# Designing a minibinder for a CheW-like domain

The target, a CheW-like domain-containing protein from Deinococcus cavernae, possibly just one domain of it: MRRASLLTGLEVSDGEQSHGQVVGLVYDTARLLFGVLLQREGLTGLTVLPIRNLDWRDREVLHVKGWARPQAMTEVHRPVTGLPVKVARVRGMAFVHDLFIDPASSRVASFQLAALPEAQQDAHTVCVPGEEVERRAGKLVVAPQVLIRLTSALHTPRAVA

The starting binder, 68 residues long: SMSFEGQIDFYNGEIKKSKENFAQLYNLVMEFKKKGKSLEDLKDYLEANPDEYKDLISLFDDLFDDDS

Computed backbone of the complex, before any changes:
């Protein structure tokens, strides 16, 4: 699994040219797609490539699959970290802390969610399988049971030394 | 167009802004609960000051809209 927060600086290449380095991951709110936000040396402006158009198996360089081309970043692209997550049918609060990419499928394997604004690294977070997260324009949605898990994670003591 | 470092700072700034908005709304929700006020009361409070709270109103709607 590839953790999104650890991808900053990773090179993206199509074998002929570099398309730049990963700044972070974004959610395209118009297409409902996750992508890598890229910065290219010597050029102005950020571009985006969908995660599904990249080969994630090489840990040192992301390889472009097929004919995919970076597209300009626009206001529809939002950082994945901090993205609000609606809990269906209940009035809970959650956000994306991190996500994990499955290198075999080039898809989101899981979303790591938090409910506390001061959530530390992985403390008090819950992982939800990618297929259990509904993508909507401008937001992600999870089932009500996810809030129960998040609440339990906040109140369950961790091992104490 | 901004410099390379400026674009990275812009991206990280958007993450910080998103987390700060979430934290601010979270604290207001907890404060209103403590005072015995509803989420509807909080929505009314935010909308009474729309220029100040436009981002929080958007976040409130994203998190708490009614699916019924």

The site spans target strands carrying V23, L37, Q39, R78 and P79, and loops carrying P84, K86, M93 and P117. The binder meets it mainly through helices 1 and 3 and its tail. All structures and effects here come from computation, and none has been measured in a lab.

Each variant is built on and compared with the template, the best design so far. Mutations are always in the binder, and target residues are marked as such.

## The helices facing target M93 and V23

What happens with E40->R in helix 2 and L63->Y in helix 3? Predicted binding is much weaker, and the variant has no reliable pose. E40 has no lasting contact, whereas L63 rests on target P84 and M93. Tyrosine may be too bulky for that spot.

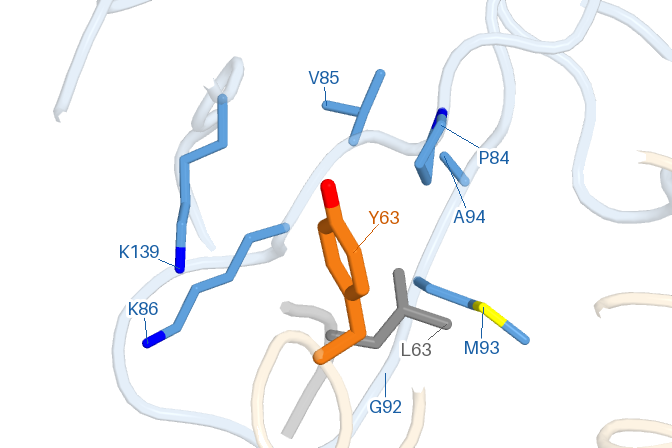
L63->Y near target P84 and M93, with the old side chain gray, the new one orange and target residues blue. These views use one predicted model apiece and draw its polar contacts as dashes; the description keeps to bonds found in a majority of the models.

How do F4->H and F22->M, both in helix 1, fare? They bring a large predicted loss. H4 keeps the contact with target Q39 and adds hydrogen bonds to the backbone of target R40 and L43. M22 still touches target M93 and F95 but loses A94 and P117, so a flexible chain seems a poor substitute for the ring. Binder D65 also loses its salt bridges.

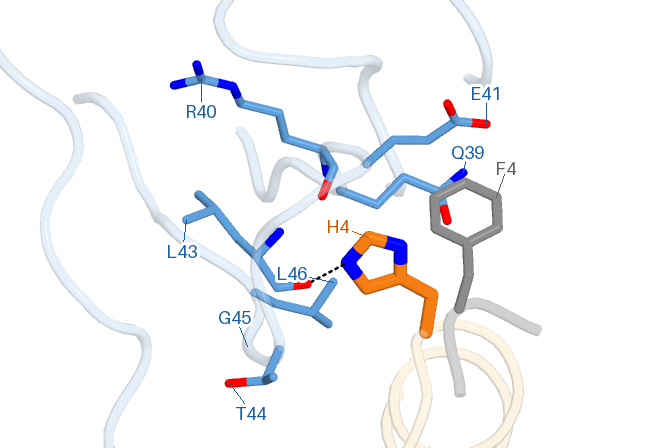
F4->H beside target Q39, R40 and L43.

Can helix 1 take the polar pair I8->Q and Y26->E? Together they are predicted to be very harmful. Q8 hydrogen-bonds to the backbone of target V23, which I8 only grazes. E26, however, loses target P117 and puts a charge beside target M93, probably an unfavorable place for one. Binder V29 loses its contact, and D65 its salt bridges.

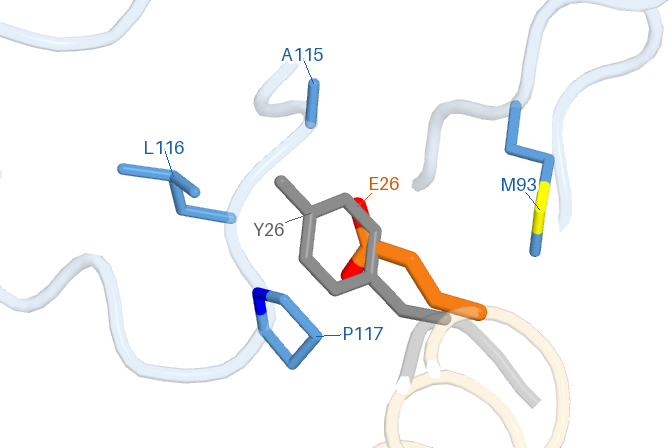
Y26->E near target M93 and P117.

What about Y11->G with F64->M? These are predicted to destabilize the complex severely, leaving its pose uncertain. Y11 lies against target V23, G24, L37 and P79, and F64 against target R91 and M93. Glycine offers no side chain to cover the strands and tends to loosen a helix.

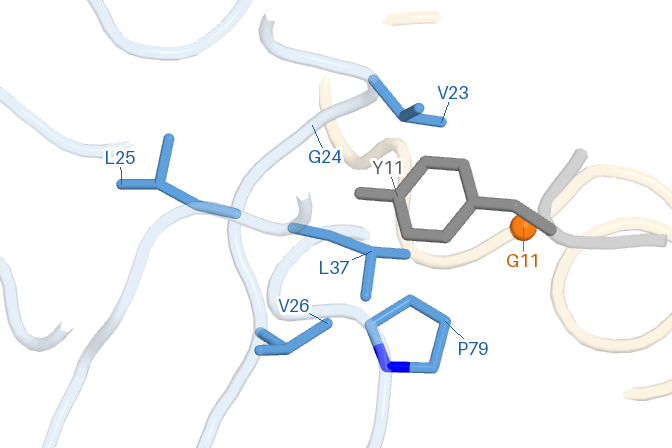
Y11->G, laid onto the template's pose, near target V23, L37 and P79.

Does F22->M behave differently alongside S18->E? Predicted binding is again far weaker, now without a trustworthy pose. S18 hydrogen-bonds to the backbone of target G82. Glutamate cannot donate such a bond, which may add to the cost of losing the F22 ring.

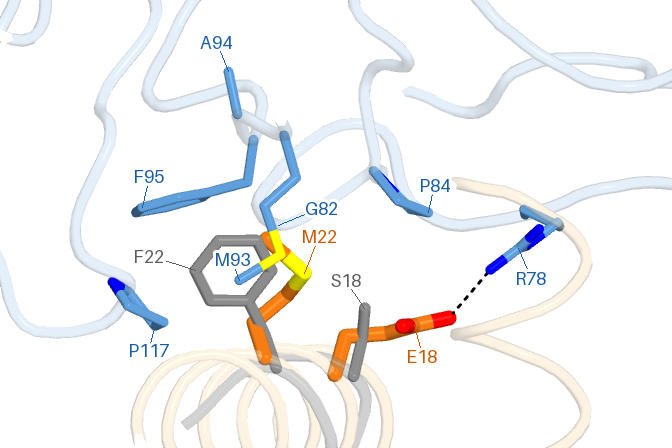
F22->M and S18->E near target G82, M93 and F95.

## The binder's ends and helix 3

What follows from F4->L, D62->E and D65->G? Predicted binding is stronger. L4 contacts target Q21 instead of Q39, while binder Q7 gains a hydrogen bond to target Q39 and, like I8, settles against target V23. Where D62 barely reaches the target, the longer E62 forms a salt bridge with target R78 and touches P84. G65 gives up salt bridges to target K86 and K139 but keeps a backbone hydrogen bond to K86. The credit cannot be divided, and all three mutations enter the template.

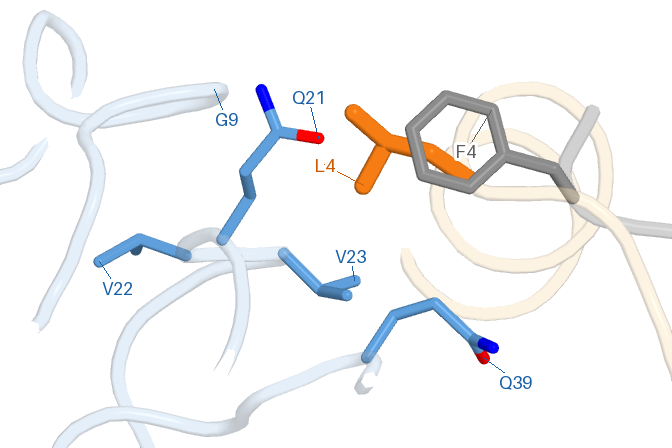
F4->L near target Q21, V23 and Q39, with the old binder laid onto the new pose.

How does this template respond to I8->W and L63->G? The result is a steep predicted loss. W8 reaches target V23, Q39 and L46, and the start of helix 1 shifts its contacts. G63 keeps a backbone hydrogen bond to target K86 but no longer covers P84 and M93, suggesting that the leucine side chain matters.

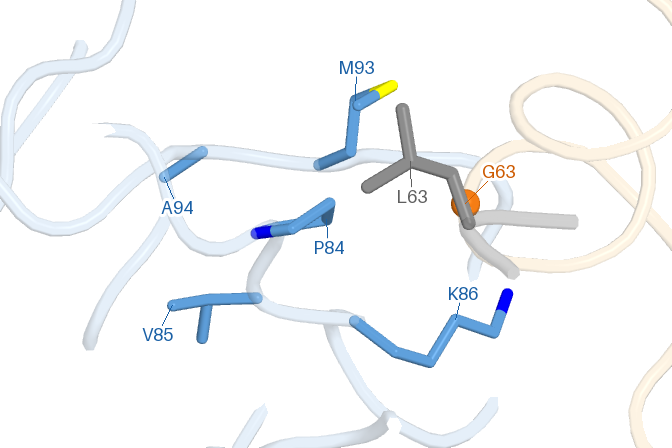
L63->G near target P84, K86 and M93.

What if F22->H, Y26->V and E62->R come together? The trio is predicted to be highly harmful, and no dependable pose emerges. It makes the cover over target M93 and P117 smaller and more polar. It also replaces the acidic partner of target R78 with a like charge, which would be expected to repel.

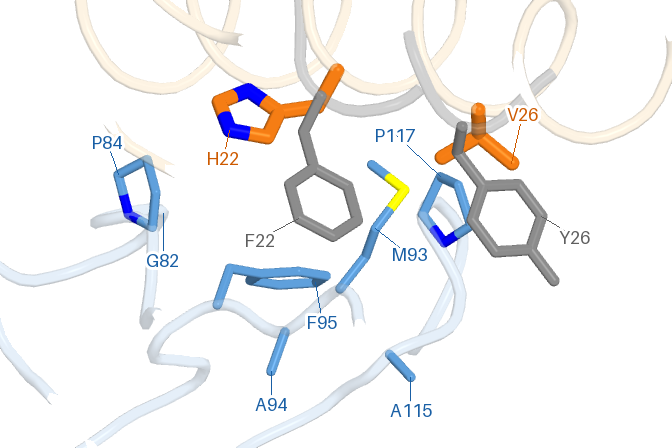
F22->H and Y26->V, laid onto the template's pose, near target M93, F95 and P117.

## Helix 1 and the tail

Do Q7->F and L25->K suit helix 1? Predicted binding is much weaker, with the pose in doubt. Phenylalanine cannot make the hydrogen bond from Q7 to target Q39, and lysine brings a charge where L25 meets target M93. Either could be responsible.

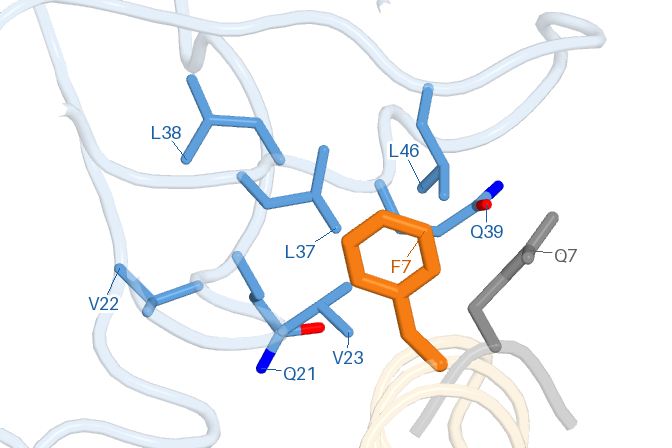
Q7->F, laid onto the template's pose, near target V23, Q39 and L46.

And K19->H with G65->Y? This pair is predicted to destabilize the complex. H19 touches target F95 and Q120 in place of G82. The backbone of Y65 bonds to target K139 instead of K86, and binder L63 and D67 lose their hold on that K86 too. Tyrosine may reshape the tail unfavorably.

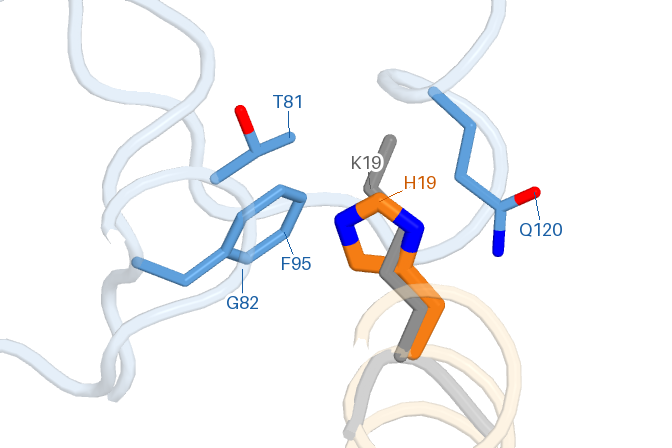
K19->H near target G82, F95 and Q120.

What is the effect of A23->G, L63->V and D67->I? They give a large predicted loss. G23 scarcely reaches target P117, on which A23 rests, and the shorter V63 keeps target M93 but loses P84 and K86. I67 has no lasting contact, forfeiting a salt bridge to target K86 and hydrogen bonds to target R89 and R136.

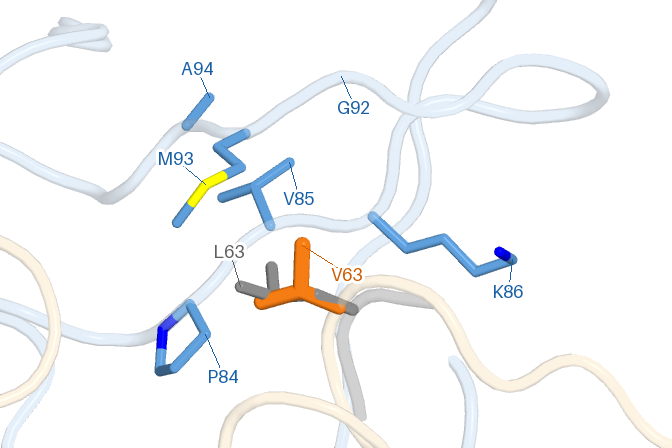
L63->V near target P84, K86 and M93.

## Around target P79 and P84

Where do Y11->H and S18->Q lead? The pair is predicted to be helpful. H11 loses the hydrogen bond to the backbone of target L25 but keeps a ring against target V23 and P79, and touches L37. Serine bonds only to target G82, whereas Q18 hydrogen-bonds to target R78 and the backbone of P79 and T81, and rests on G82 and P84. That network plausibly explains the gain, though neither mutation is tried alone. Both join the template.

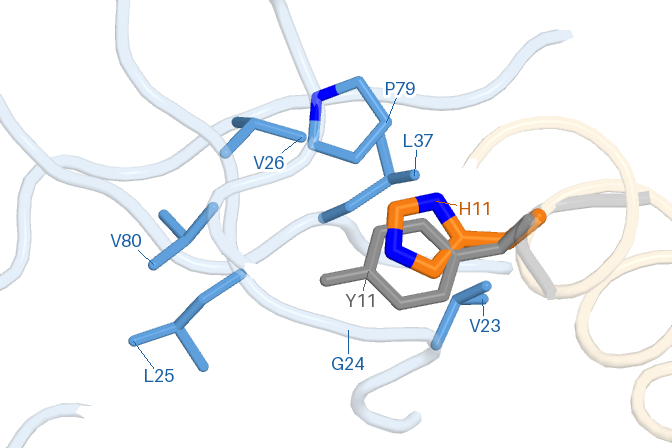
Y11->H near target V23, L37 and P79.

Can isoleucine serve at two sites, as F22->I and L63->I? Predicted binding is far weaker. I63 keeps leucine's contacts, but I22 loses target M93 and A94, and binder Q18, Y26 and V29 each lose a contact. Being nonpolar seems insufficient here without the right shape.

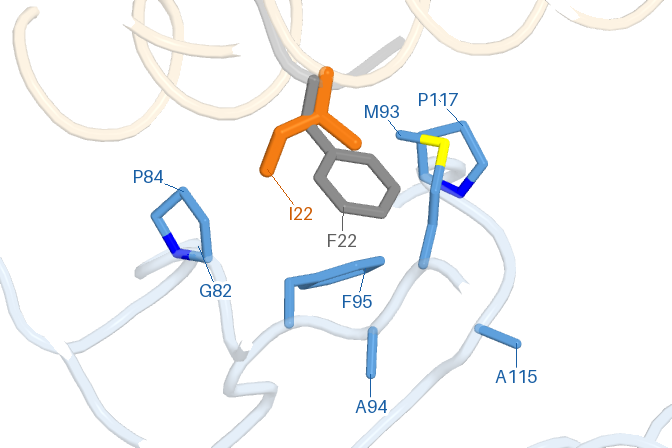
F22->I near target M93, A94, F95 and P117.

How about I15->M and Y26->L? They are predicted to destabilize the complex greatly, and the model finds no convincing pose. I15 sits on target P79 and T81, and Y26 spans target M93 and P117. Both replacements are nonpolar, but leucine may be too short for that span.

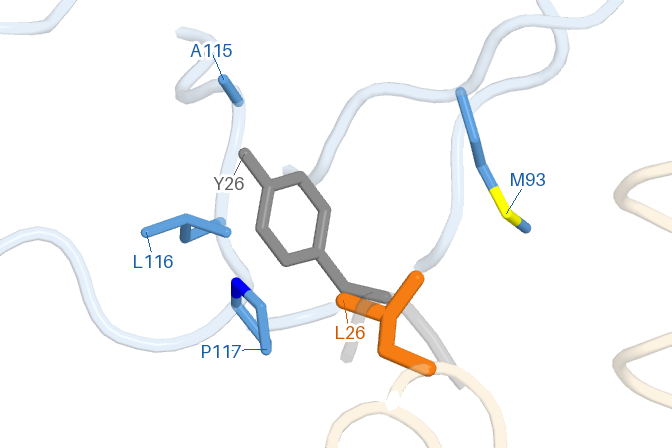
Y26->L near target M93 and P117.

What do L4->R, Q18->E and F64->M do? The predicted loss is large, with no pose to rely on. The variant puts a charge where L4 meets target Q21 and removes the ring from target R91 and M93. Glutamate might pair with target R78, but unlike glutamine it cannot donate hydrogen bonds to the nearby backbone.

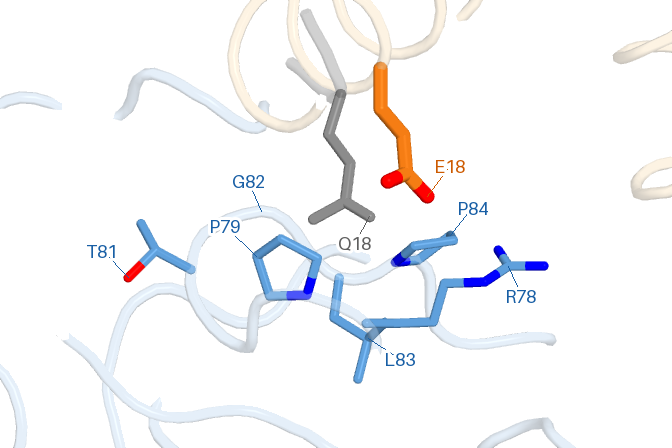
Q18->E near target R78, P79 and T81.

What comes of I15->F with D67->L? They are predicted to be very harmful. F15 keeps target P79 but loses T81. L67 touches target K86 and V141, yet loses the salt bridge to K86 and the backbone bond to target R136. This basic region probably prefers an acid.

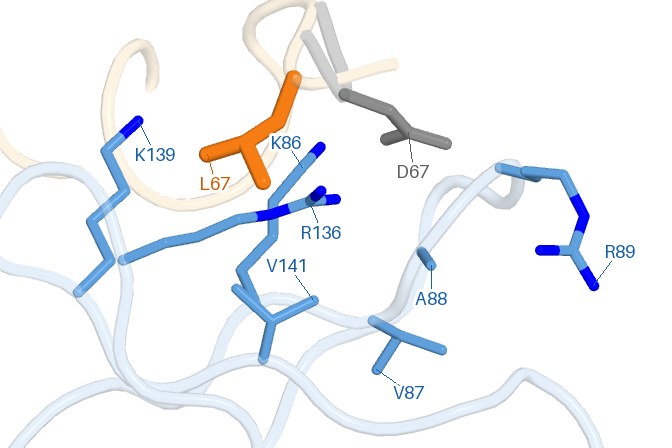
D67->L near target K86, R136 and V141.

## The whole interface

The best design carries F4->L, Y11->H, S18->Q, D62->E and D65->G. Its predicted binding is much stronger than the starting binder's, and its interface is modelled with confidence.

Its sequence: SMSLEGQIDFHNGEIKKQKENFAQLYNLVMEFKKKGKSLEDLKDYLEANPDEYKDLISLFDELFGDDS

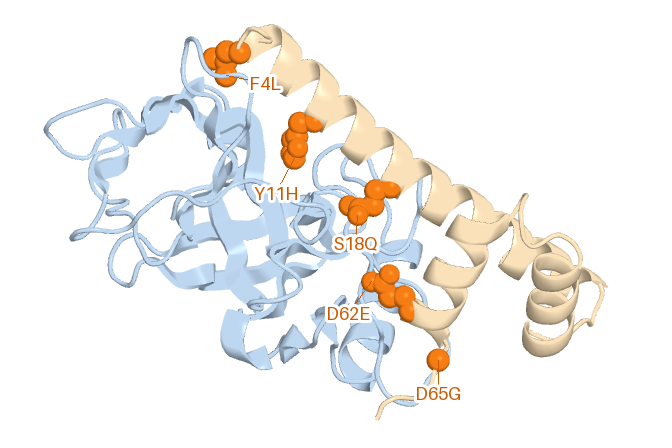
The final complex, with the target pale blue, the binder pale orange and the side chains that differ from the start as orange spheres.

Because mutations always come in groups, the preferences of single positions are inferences. The predictions favor a closely fitted nonpolar cover over target P84, M93, F95 and P117, with aromatic rings at binder 22, 26 and 64 and leucine at 25 and 63. Along the strands and target P79, they favor leucine at binder 4, a ring at 11 and isoleucine at 8 and 15.

For polar contacts, they favor glutamine at binder 7 for target Q39 and at 18 for the backbone around target P79. Acids at binder 62 and 67 suit target R78 and K86, with glycine at 65 between them.

The predictions argue against charges beside target M93, glutamate at binder 18, glycine at 11 or 63, and nonpolar residues at 67. Even mild-looking replacements of F22, Y26 or L63 appear only in variants with much weaker predicted binding.